Tuning an antibody against a mycobacterial HNH domain protein

The target is an HNH domain-containing protein from Mycobacteriaceae, possibly a single domain of a longer chain. The site spans a loop near its N-terminus, a short stretch of strand, and a helical surface that runs from glutamates through small hydrophobic residues to arginines.

Target sequence: MCEQLGCGATTDLTVDHIIPLTESPELAHEPLNCRVLCRRHNAMRQDHCTDEEREAVLAAIAARKARRARMA

Starting antibody Fv: VH: QVQLQQSGAELARPGASVKLSCKASGYTFTNYIIQWLKQRPGQGLEWIGAINPNDGMTKFTQKFKDKATLTADKSSTTAYMQLSSLASEDSAVYYCARELLFRYSTGYWGQGTTLTVSS VL: QAVVTQESALTTSPGETVTLTCRSSTGAITEDDIVNWVQEKPDHLFTGLIGGPGYRIPGVPARFSGSLIGDKAALIITGAQTEDEAIYFCALYVNSIWVFGGGTKLTVL

Here is the predicted structure of the unmutated complex.
Amino acid sequence: MCEQLGCGATTDLTVDHIIPLTESPELAHEPLNCRVLCRRHNAMRQDHCTDEEREAVLAAIAARKARRARMA
Amino acid sequence: QVQLQQSGAELARPGASVKLSCKASGYTFTNYIIQWLKQRPGQGLEWIGAINPNDGMTKFTQKFKDKATLTADKSSTTAYMQLSSLASEDSAVYYCARELLFRYSTGYWGQGTTLTVSS
Amino acid sequence: QAVVTQESALTTSPGETVTLTCRSSTGAITEDDIVNWVQEKPDHLFTGLIGGPGYRIPGVPARFSGSLIGDKAALIITGAQTEDEAIYFCALYVNSIWVFGGGTKLTVL
């Protein structure tokens, strides 16, 4: 389902990468770097990632790794 | 320096309507969702709903969908919440907060607007 | 509907590690769930601390971290300080809405 607020479309879905693949191809399958958008909302997205957005995604990945280490 | 500046305290009578504002600065207003929350005295927080300022799409908790109306003005970078058919249980402090991305934090909050509904 | 439950009050001392918990009525909170932590200080001063997947908001001291303990989410304050005396809320994203807990009043003596 499209994750855009109020949309909820279930067809014509795409994967949006918060940190673009051209910047970080190693994050292509990282769920914390991915969201599901319908094609219309994906086309409305700007192509660049802000520093705040990049920092948030990377910090979230690090936090998940730390949580998993504590649970092991 | 993300900042959300809310409008001042409101005093209203039962049955009236009020429109609260949330002026955003320090970021691109249309990029991020504005959420609205309610806190009654001595109680926790209730999530009212959110608006995407880019396209005006909204979502509400079922409790508030007939109570609250959310709008956003791109030119003034201001989000608004109108509360209708005011009653005493609507007396509360109301907050706006910016959501960074879907699933990411609402780290930046307005200072709150106190609404008192008095007969 | 989902109910999110937190301790009503906790007391700690400066320098101690304190853990606040957040429980969902709908089941265990896992790393696939989205949990926010928010601090309220006197005169309705709200500040986000920890975002959905564990993101620490810029400016939040490193002593604050988000974790999972058993079937609950946790906010851990490692080396509590007197200025950490506040009310702490967790919020859980459930069925496309945010559900807030009742808040934990933390006292630091």

Every structure and ranking here comes from prediction, and no affinity has been measured. Antibody residues are marked HC (heavy chain) or LC (light chain), and unmarked residues belong to the target. Numbering is sequential along each chain. Each variant is compared with the parent sequence, the best design so far, and its mutations are kept only if it ranks better.

1. What happens with HC Arg98→Gln and HC Tyr108→Gly? The arginine forms a salt bridge with Glu52, which the tyrosine only grazes. The variant ranks far worse, with no reliable model of the complex. Losing the charge pair is a plausible cause, though glycine may also loosen the base of HC CDR3.

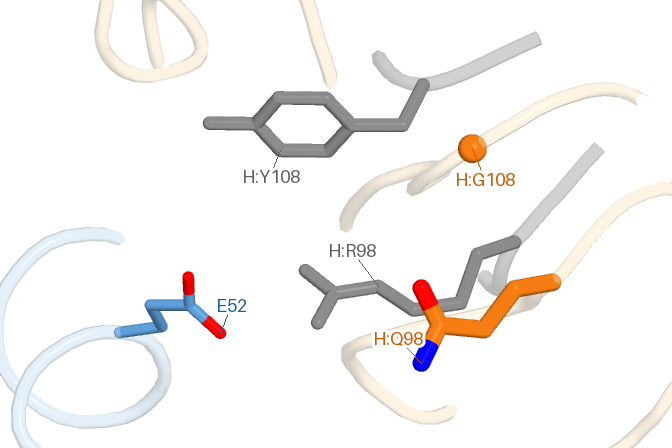
HC Arg98→Gln and HC Tyr108→Gly near Glu52, with old side chains in gray, new ones in orange and the target in blue. The close-ups each come from a single predicted structure, whose polar contacts are dashed; the description keeps to bonds found in a majority of the models.

2. How do HC Asp55→Asn and HC Arg103→Ile fare? The aspartate brushes Gln4 and His41, and the arginine hydrogen-bonds to the backbone of Pro31. This pair ranks better and enters the parent sequence. HC Ile103 rests on Ala56, while HC Asn55 makes only light contact with Gln4. Elsewhere, HC Asn52 gains a hydrogen bond to Gln4 and HC Met57 reaches Cys7 and His41, although HC Tyr104 lets go of Leu32, Ala56 and Val57. Isoleucine may suit this nonpolar patch of helix, but either mutation could be responsible.

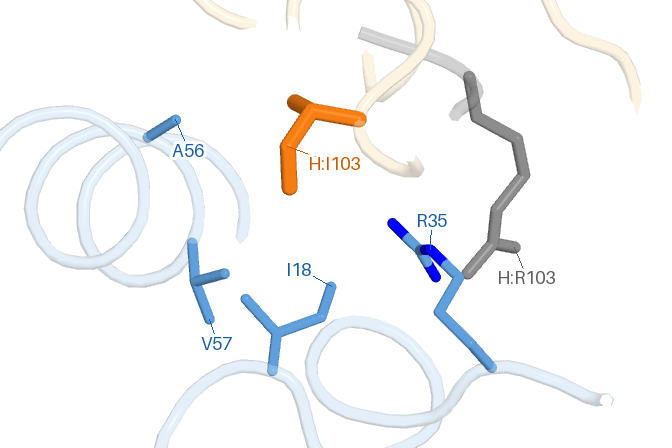
HC Arg103→Ile with Ile18, Arg35, Ala56 and Val57, the old binder overlaid on the new pose.

3. What about HC Asn52→Asp with LC Pro58→Lys? The asparagine hydrogen-bonds to Gln4 and lies against Leu5, while the proline has no consistent partner. The result ranks far worse, and its placement on the target is uncertain. Both mutations add a charge, but the contacts do not explain the drop.

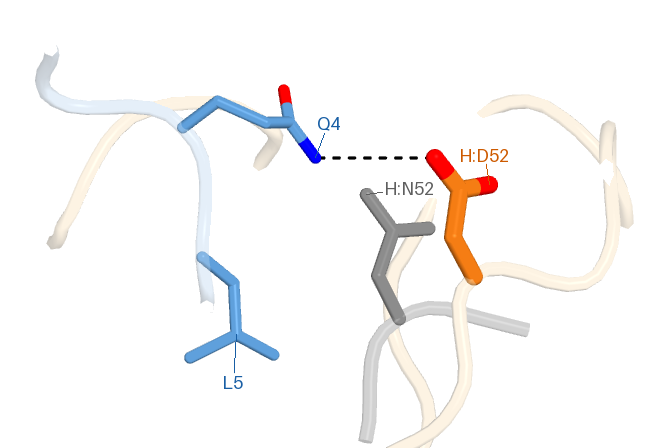
HC Asn52→Asp beside Gln4 and Leu5.

4. Where do HC Tyr32→Gly and HC Met57→Leu lead? The tyrosine both leans on Glu52 and hydrogen-bonds to it, and the methionine stretches across Leu5, Gly6, Cys7 and His41. They lead to a far worse ranking and no dependable pose. Glycine gives up the ring and its hydroxyl, and branched leucine may follow the target's loop less closely than flexible methionine.

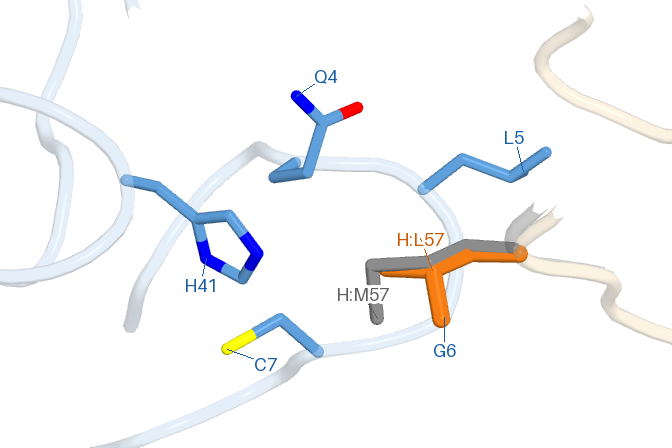
HC Met57→Leu overlaid on the parent's pose, with Gln4, Leu5, Gly6, Cys7 and His41.

5. What comes of HC Thr58→Tyr together with LC Pro58→Lys? The threonine skims Leu5 and Gly6, and the proline makes no lasting contact. The variant ranks better, so both mutations are carried forward. LC Lys58 forms a salt bridge with Glu55, while HC Tyr58 stays as peripheral as the threonine was. HC Ile103 also picks up Glu53, and HC Asn52 loses Leu5. The new charge pair is an appealing explanation, but the same lysine was in variant 3, so its effect cannot be separated from its companions.

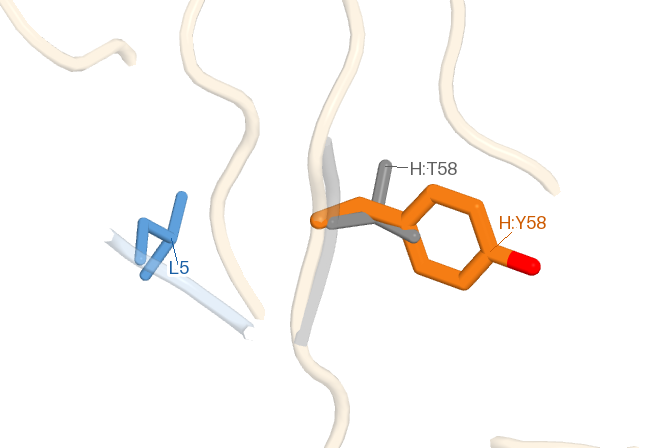
HC Thr58→Tyr next to Leu5.

6. How does the design respond to HC Tyr32→Trp and HC Ile51→Leu? The tyrosine now hydrogen-bonds to both Thr50 and Glu52, whereas the isoleucine hardly reaches Leu5. It ranks far worse, and no convincing complex emerges. Tryptophan is bulkier and lacks the hydroxyl, so it may fit this polar spot poorly. The leucine could also disturb HC CDR2.

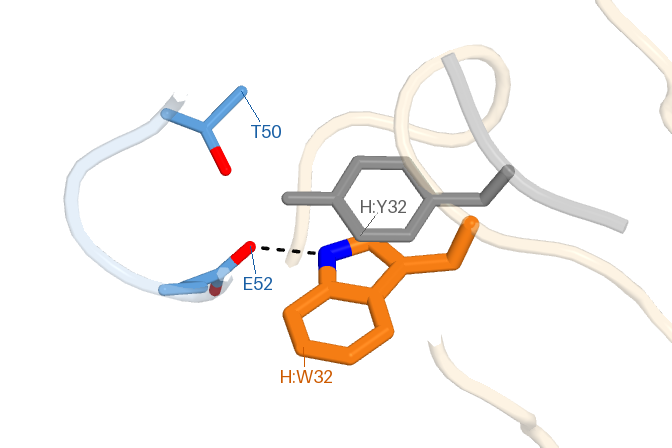
HC Tyr32→Trp with Thr50 and Glu52.

7. What do HC Phe102→Ala, LC Gly54→Thr and LC Tyr55→Ile do together? The phenylalanine nestles among Glu3, Ile18, Arg35 and Leu37. The glycine's backbone hydrogen-bonds to Arg67, and the tyrosine covers Ala56, Ala59 and Ala60. The trio ranks far worse and cannot be placed reliably. Removing two aromatic rings probably sacrifices much of the packing, and threonine may strain the loop.

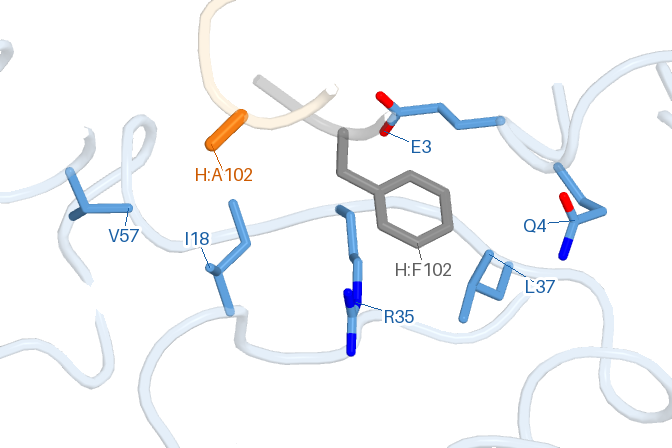
HC Phe102→Ala overlaid on the parent's pose, with Glu3, Ile18, Arg35 and Leu37.

8. How do HC Arg98→Lys and LC Tyr55→Leu compare with the parent sequence? The arginine pairs with Glu52, and the tyrosine lies over the three helix alanines. They rank far worse, leaving the pose unresolved. Lysine keeps the charge but lacks arginine's reach and forked hydrogen bonding, while leucine is hydrophobic but has no flat face. Shape may therefore matter at one or both positions.

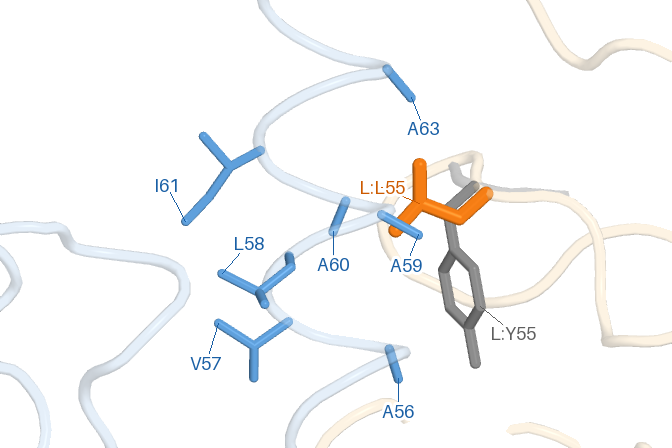
LC Tyr55→Leu overlaid on the parent's pose, with Ala56, Ala59, Ala60 and their neighbors.

9. What follows from HC Tyr104→Glu and LC Gly54→Leu? In the parent sequence, the tyrosine hydrogen-bonds to Glu3 and the glycine's backbone to Arg67. The variant ranks far worse, without a trustworthy structure. Glutamate might be repelled by Glu3, and leucine might crowd the backbone's approach to Arg67.

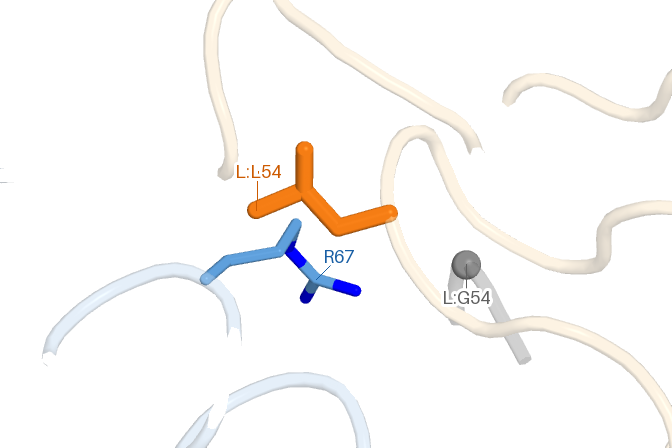
LC Gly54→Leu overlaid on the parent's pose, near Arg67.

10. What if HC Asn52→Asp is paired with HC Tyr58→Asp? The asparagine hydrogen-bonds to Gln4, and the tyrosine sits at the edge of Leu5 and Gly6. This combination ranks far worse. Both aspartates keep those contacts, yet the antibody shifts on the target. Two extra negative charges in one loop may be unfavorable, though the contacts themselves offer no explanation.

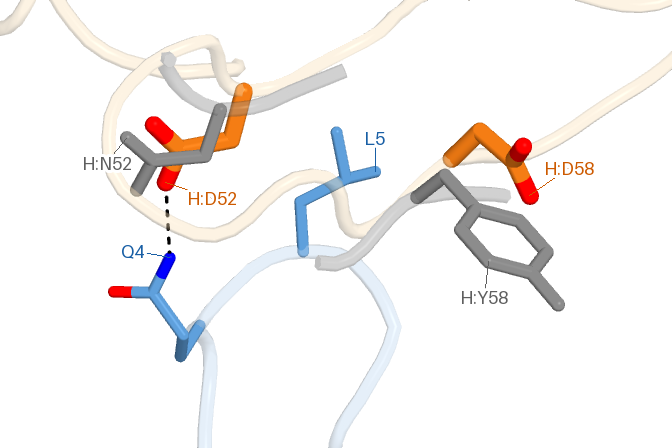
HC Asn52→Asp and HC Tyr58→Asp with Gln4 and Leu5.

11. How do HC Ile33→Ala and HC Asn55→Arg turn out? The isoleucine presses against Leu5, and the asparagine just reaches Gln4. The ranking is far worse, and the prediction settles on no clear arrangement. Alanine would likely leave Leu5 less covered, while a long, charged arginine may be hard to accommodate near Arg40 and His41.

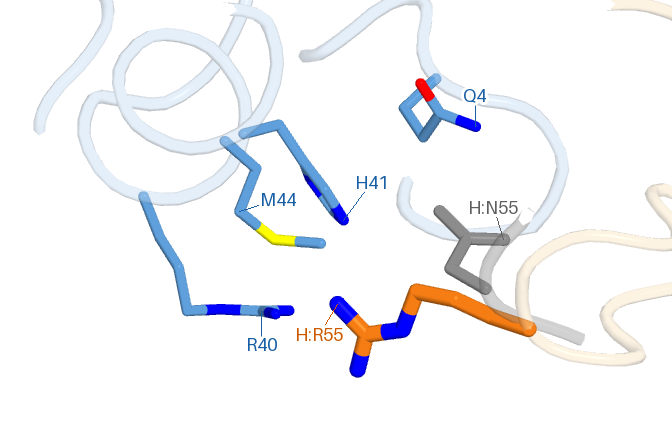
HC Asn55→Arg with Gln4, Arg40, His41 and Met44.

12. What is the effect of HC Leu101→Gln and HC Ile103→Phe? The leucine lightly contacts Glu3, Gln4 and Leu5, and the isoleucine sits on Glu53 and Ala56. The variant ranks worse. HC Phe103 keeps both contacts and adds Ile18 and Val57, while HC Gln101 hydrogen-bonds to Gln4. However, HC Asn52 loses its own bond to Gln4. That exchange may be a poor one, or the ring may touch more residues without fitting as well.

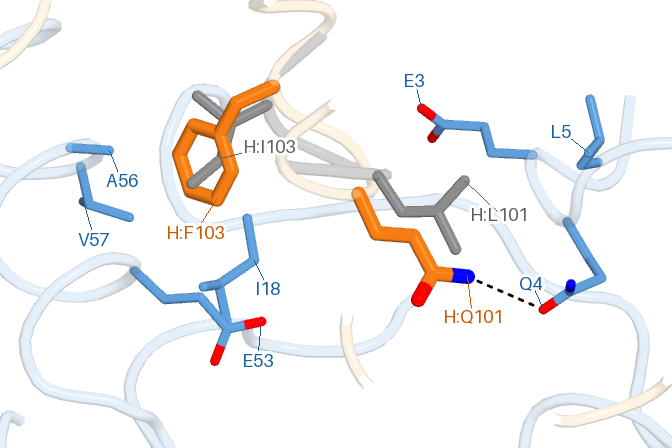
HC Ile103→Phe and HC Leu101→Gln with Gln4, Ile18, Glu53, Ala56 and Val57.

13. Where do HC Ala50→Val and HC Leu100→Arg land? The alanine meets Leu5, and the leucine lies along Glu52. The pair ranks far worse, with no credible pose. Arginine near a glutamate looks attractive, but HC Arg98 already serves Glu52, and a second arginine may crowd it. Valine could equally be too large beside Leu5.

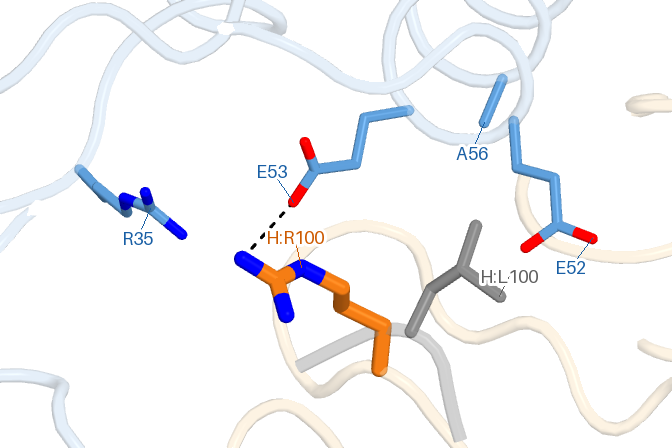
HC Leu100→Arg with Arg35, Glu52, Glu53 and Ala56.

14. What happens with HC Leu100→Pro and HC Tyr104→Phe? The leucine contacts Glu52, and the tyrosine hydrogen-bonds to Glu3. This variant ranks far worse, and its docking is uncertain. Proline could bend HC CDR3 out of shape, and phenylalanine lacks the hydroxyl that presumably engages Glu3.

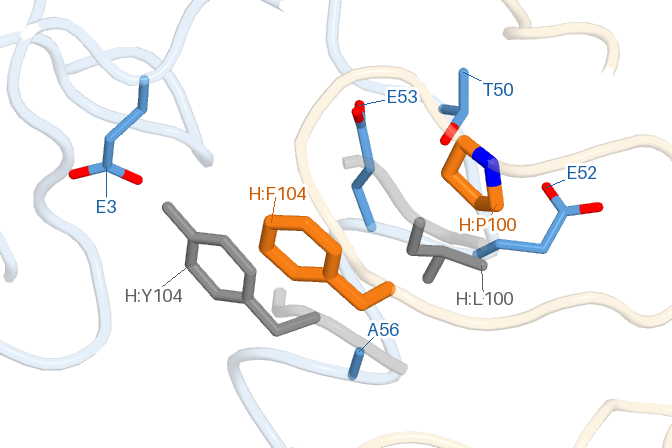
HC Leu100→Pro and HC Tyr104→Phe with Glu3, Thr50, Glu52, Glu53 and Ala56.

15. How about HC Leu101→Pro, HC Phe102→Glu and HC Tyr104→Arg? The leucine grazes the N-terminal loop, the phenylalanine contacts Glu3, Ile18, Arg35 and Leu37, and the tyrosine bonds to Glu3. Together the mutations rank far worse. HC Glu102 forms salt bridges with Arg35 and Arg45, but lies against Ile18 and close to the negative Glu53. HC Arg104 bonds to the backbone of Glu3, and HC Pro101 brushes Arg35. Meanwhile, HC Ile103 loses Glu53 and LC Gly54 loses Arg67. The salt bridges probably cannot repay the repulsion and the missing aromatic packing.

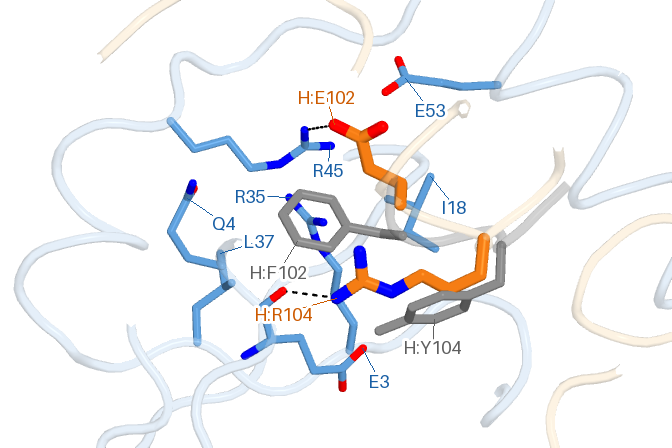
HC Phe102→Glu and HC Tyr104→Arg with Glu3, Ile18, Arg35, Leu37, Arg45 and Glu53.

16. What does HC Met57→Leu do alongside HC Leu101→His? The methionine spans Gly6, Cys7 and His41, while the old leucine only skims Glu3, Gln4 and Leu5. The design ranks far worse and yields no well-defined complex. Both variants with HC Leu57 have now fallen sharply, which suggests a preference for methionine, although neither tests it alone.

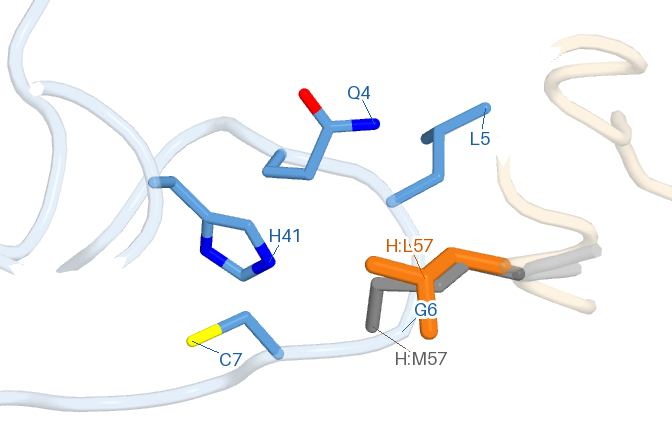
HC Met57→Leu among Gln4, Leu5, Gly6, Cys7 and His41.

17. What comes of HC Asn52→Asp, HC Glu99→Gln and HC Leu101→Val? The asparagine bonds to Gln4, the glutamate has no regular target partner, and the leucine is at the fringe of the N-terminal loop. This variant ranks better and becomes the parent sequence. HC Asp52 keeps the bond to Gln4, HC Asn55 adds another, and HC Met57 now rests on Gln4 too. Neither HC Gln99 nor HC Val101 holds a steady target contact, so any contribution is probably indirect. HC Asp52 also appeared in variants 3 and 10, which ranked far worse. Perhaps removing HC Glu99's charge offsets the added acid here, but no variant isolates that effect.

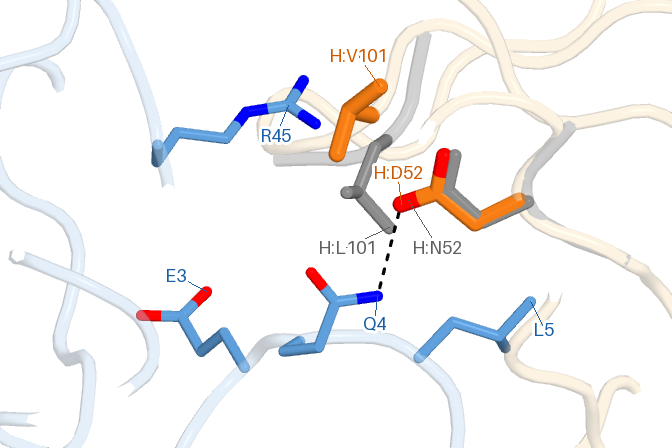
HC Asn52→Asp and HC Leu101→Val with Glu3, Gln4, Leu5 and Arg45.

18. How do HC Asn55→Asp and HC Ile103→Leu fare? The asparagine hydrogen-bonds to Gln4, and the isoleucine now fits against Ile18, Glu53, Ala56 and Val57. They rank far worse. HC Asp55 retains the bond, but HC Leu103 touches only Ala56 and Val57. HC Met57 loses Gln4 and His41, and HC Asn31 loses Thr50. New contacts do appear, from the HC Val101 backbone to Arg35, HC Phe102 to Glu53, and LC Glu31 to Arg67. Poorer packing, or a second acid beside HC Asp52, may outweigh them.

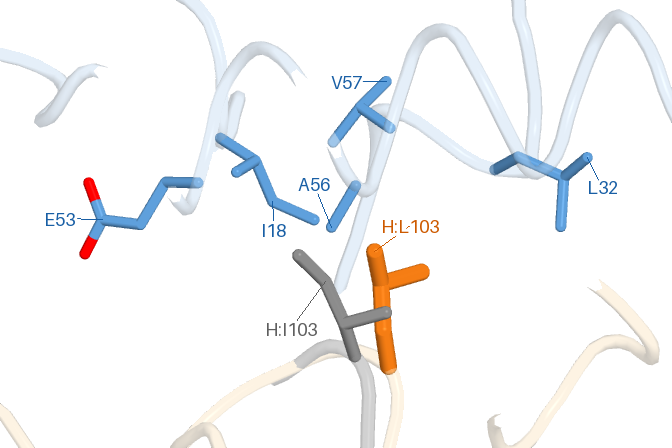
HC Ile103→Leu with Ile18, Leu32, Glu53, Ala56 and Val57.

The best design is variant 17, which ranks far better than the start and has a confidently predicted interface. It carries HC Asn52→Asp, HC Asp55→Asn, HC Thr58→Tyr, HC Glu99→Gln, HC Leu101→Val, HC Arg103→Ile and LC Pro58→Lys.

Final sequence: VH: QVQLQQSGAELARPGASVKLSCKASGYTFTNYIIQWLKQRPGQGLEWIGAIDPNNGMYKFTQKFKDKATLTADKSSTTAYMQLSSLASEDSAVYYCARQLVFIYSTGYWGQGTTLTVSS VL: QAVVTQESALTTSPGETVTLTCRSSTGAITEDDIVNWVQEKPDHLFTGLIGGPGYRIKGVPARFSGSLIGDKAALIITGAQTEDEAIYFCALYVNSIWVFGGGTKLTVL

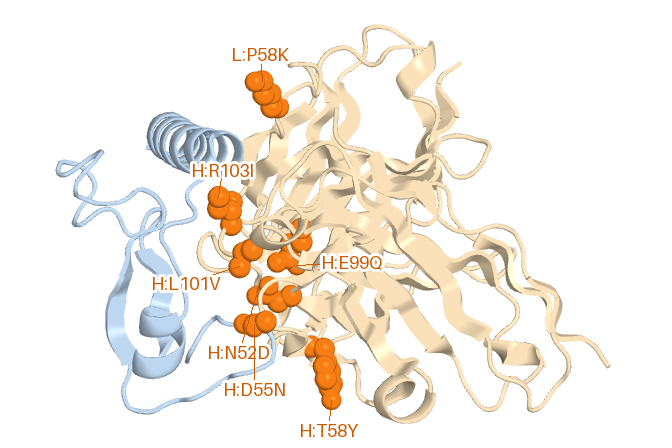
The final complex, with the target in pale blue, the binder in pale orange and side chains that differ from the start as orange spheres.

What does this target want from a binder? Because mutations always came in groups, preferences at single positions are inferences. Around the N-terminal loop, the predictions favor hydrogen-bonding partners for Gln4 (HC Asp52 and HC Asn55) and for Glu3 (HC Tyr104), although HC Asp52 ranks better only alongside HC Gln99 and HC Val101. They also favor snug nonpolar cover for Leu5 from HC Ile33 and HC Ala50, with flexible HC Met57 lying across Gly6, Cys7 and His41. Near Ile18, they favor an aromatic ring at HC Phe102 and a beta-branched hydrophobic side chain at HC Ile103.

Along the helical surface, the favored design matches charges, pairing HC Arg98 with Glu52, LC Lys58 with Glu55 and LC Glu31 with Arg68. HC Tyr32 and HC Leu100 flank Glu52, LC Tyr55 lays its ring over the alanines, and LC Gly54 offers its backbone to Arg67. The predictions disfavor variants that strip out the contacting aromatic rings, cluster acids in HC CDR2, or put charges in place of the hydrophobic residues of HC CDR3. Even conservative swaps deserve caution, and extra contacts alone do not mean stronger predicted binding.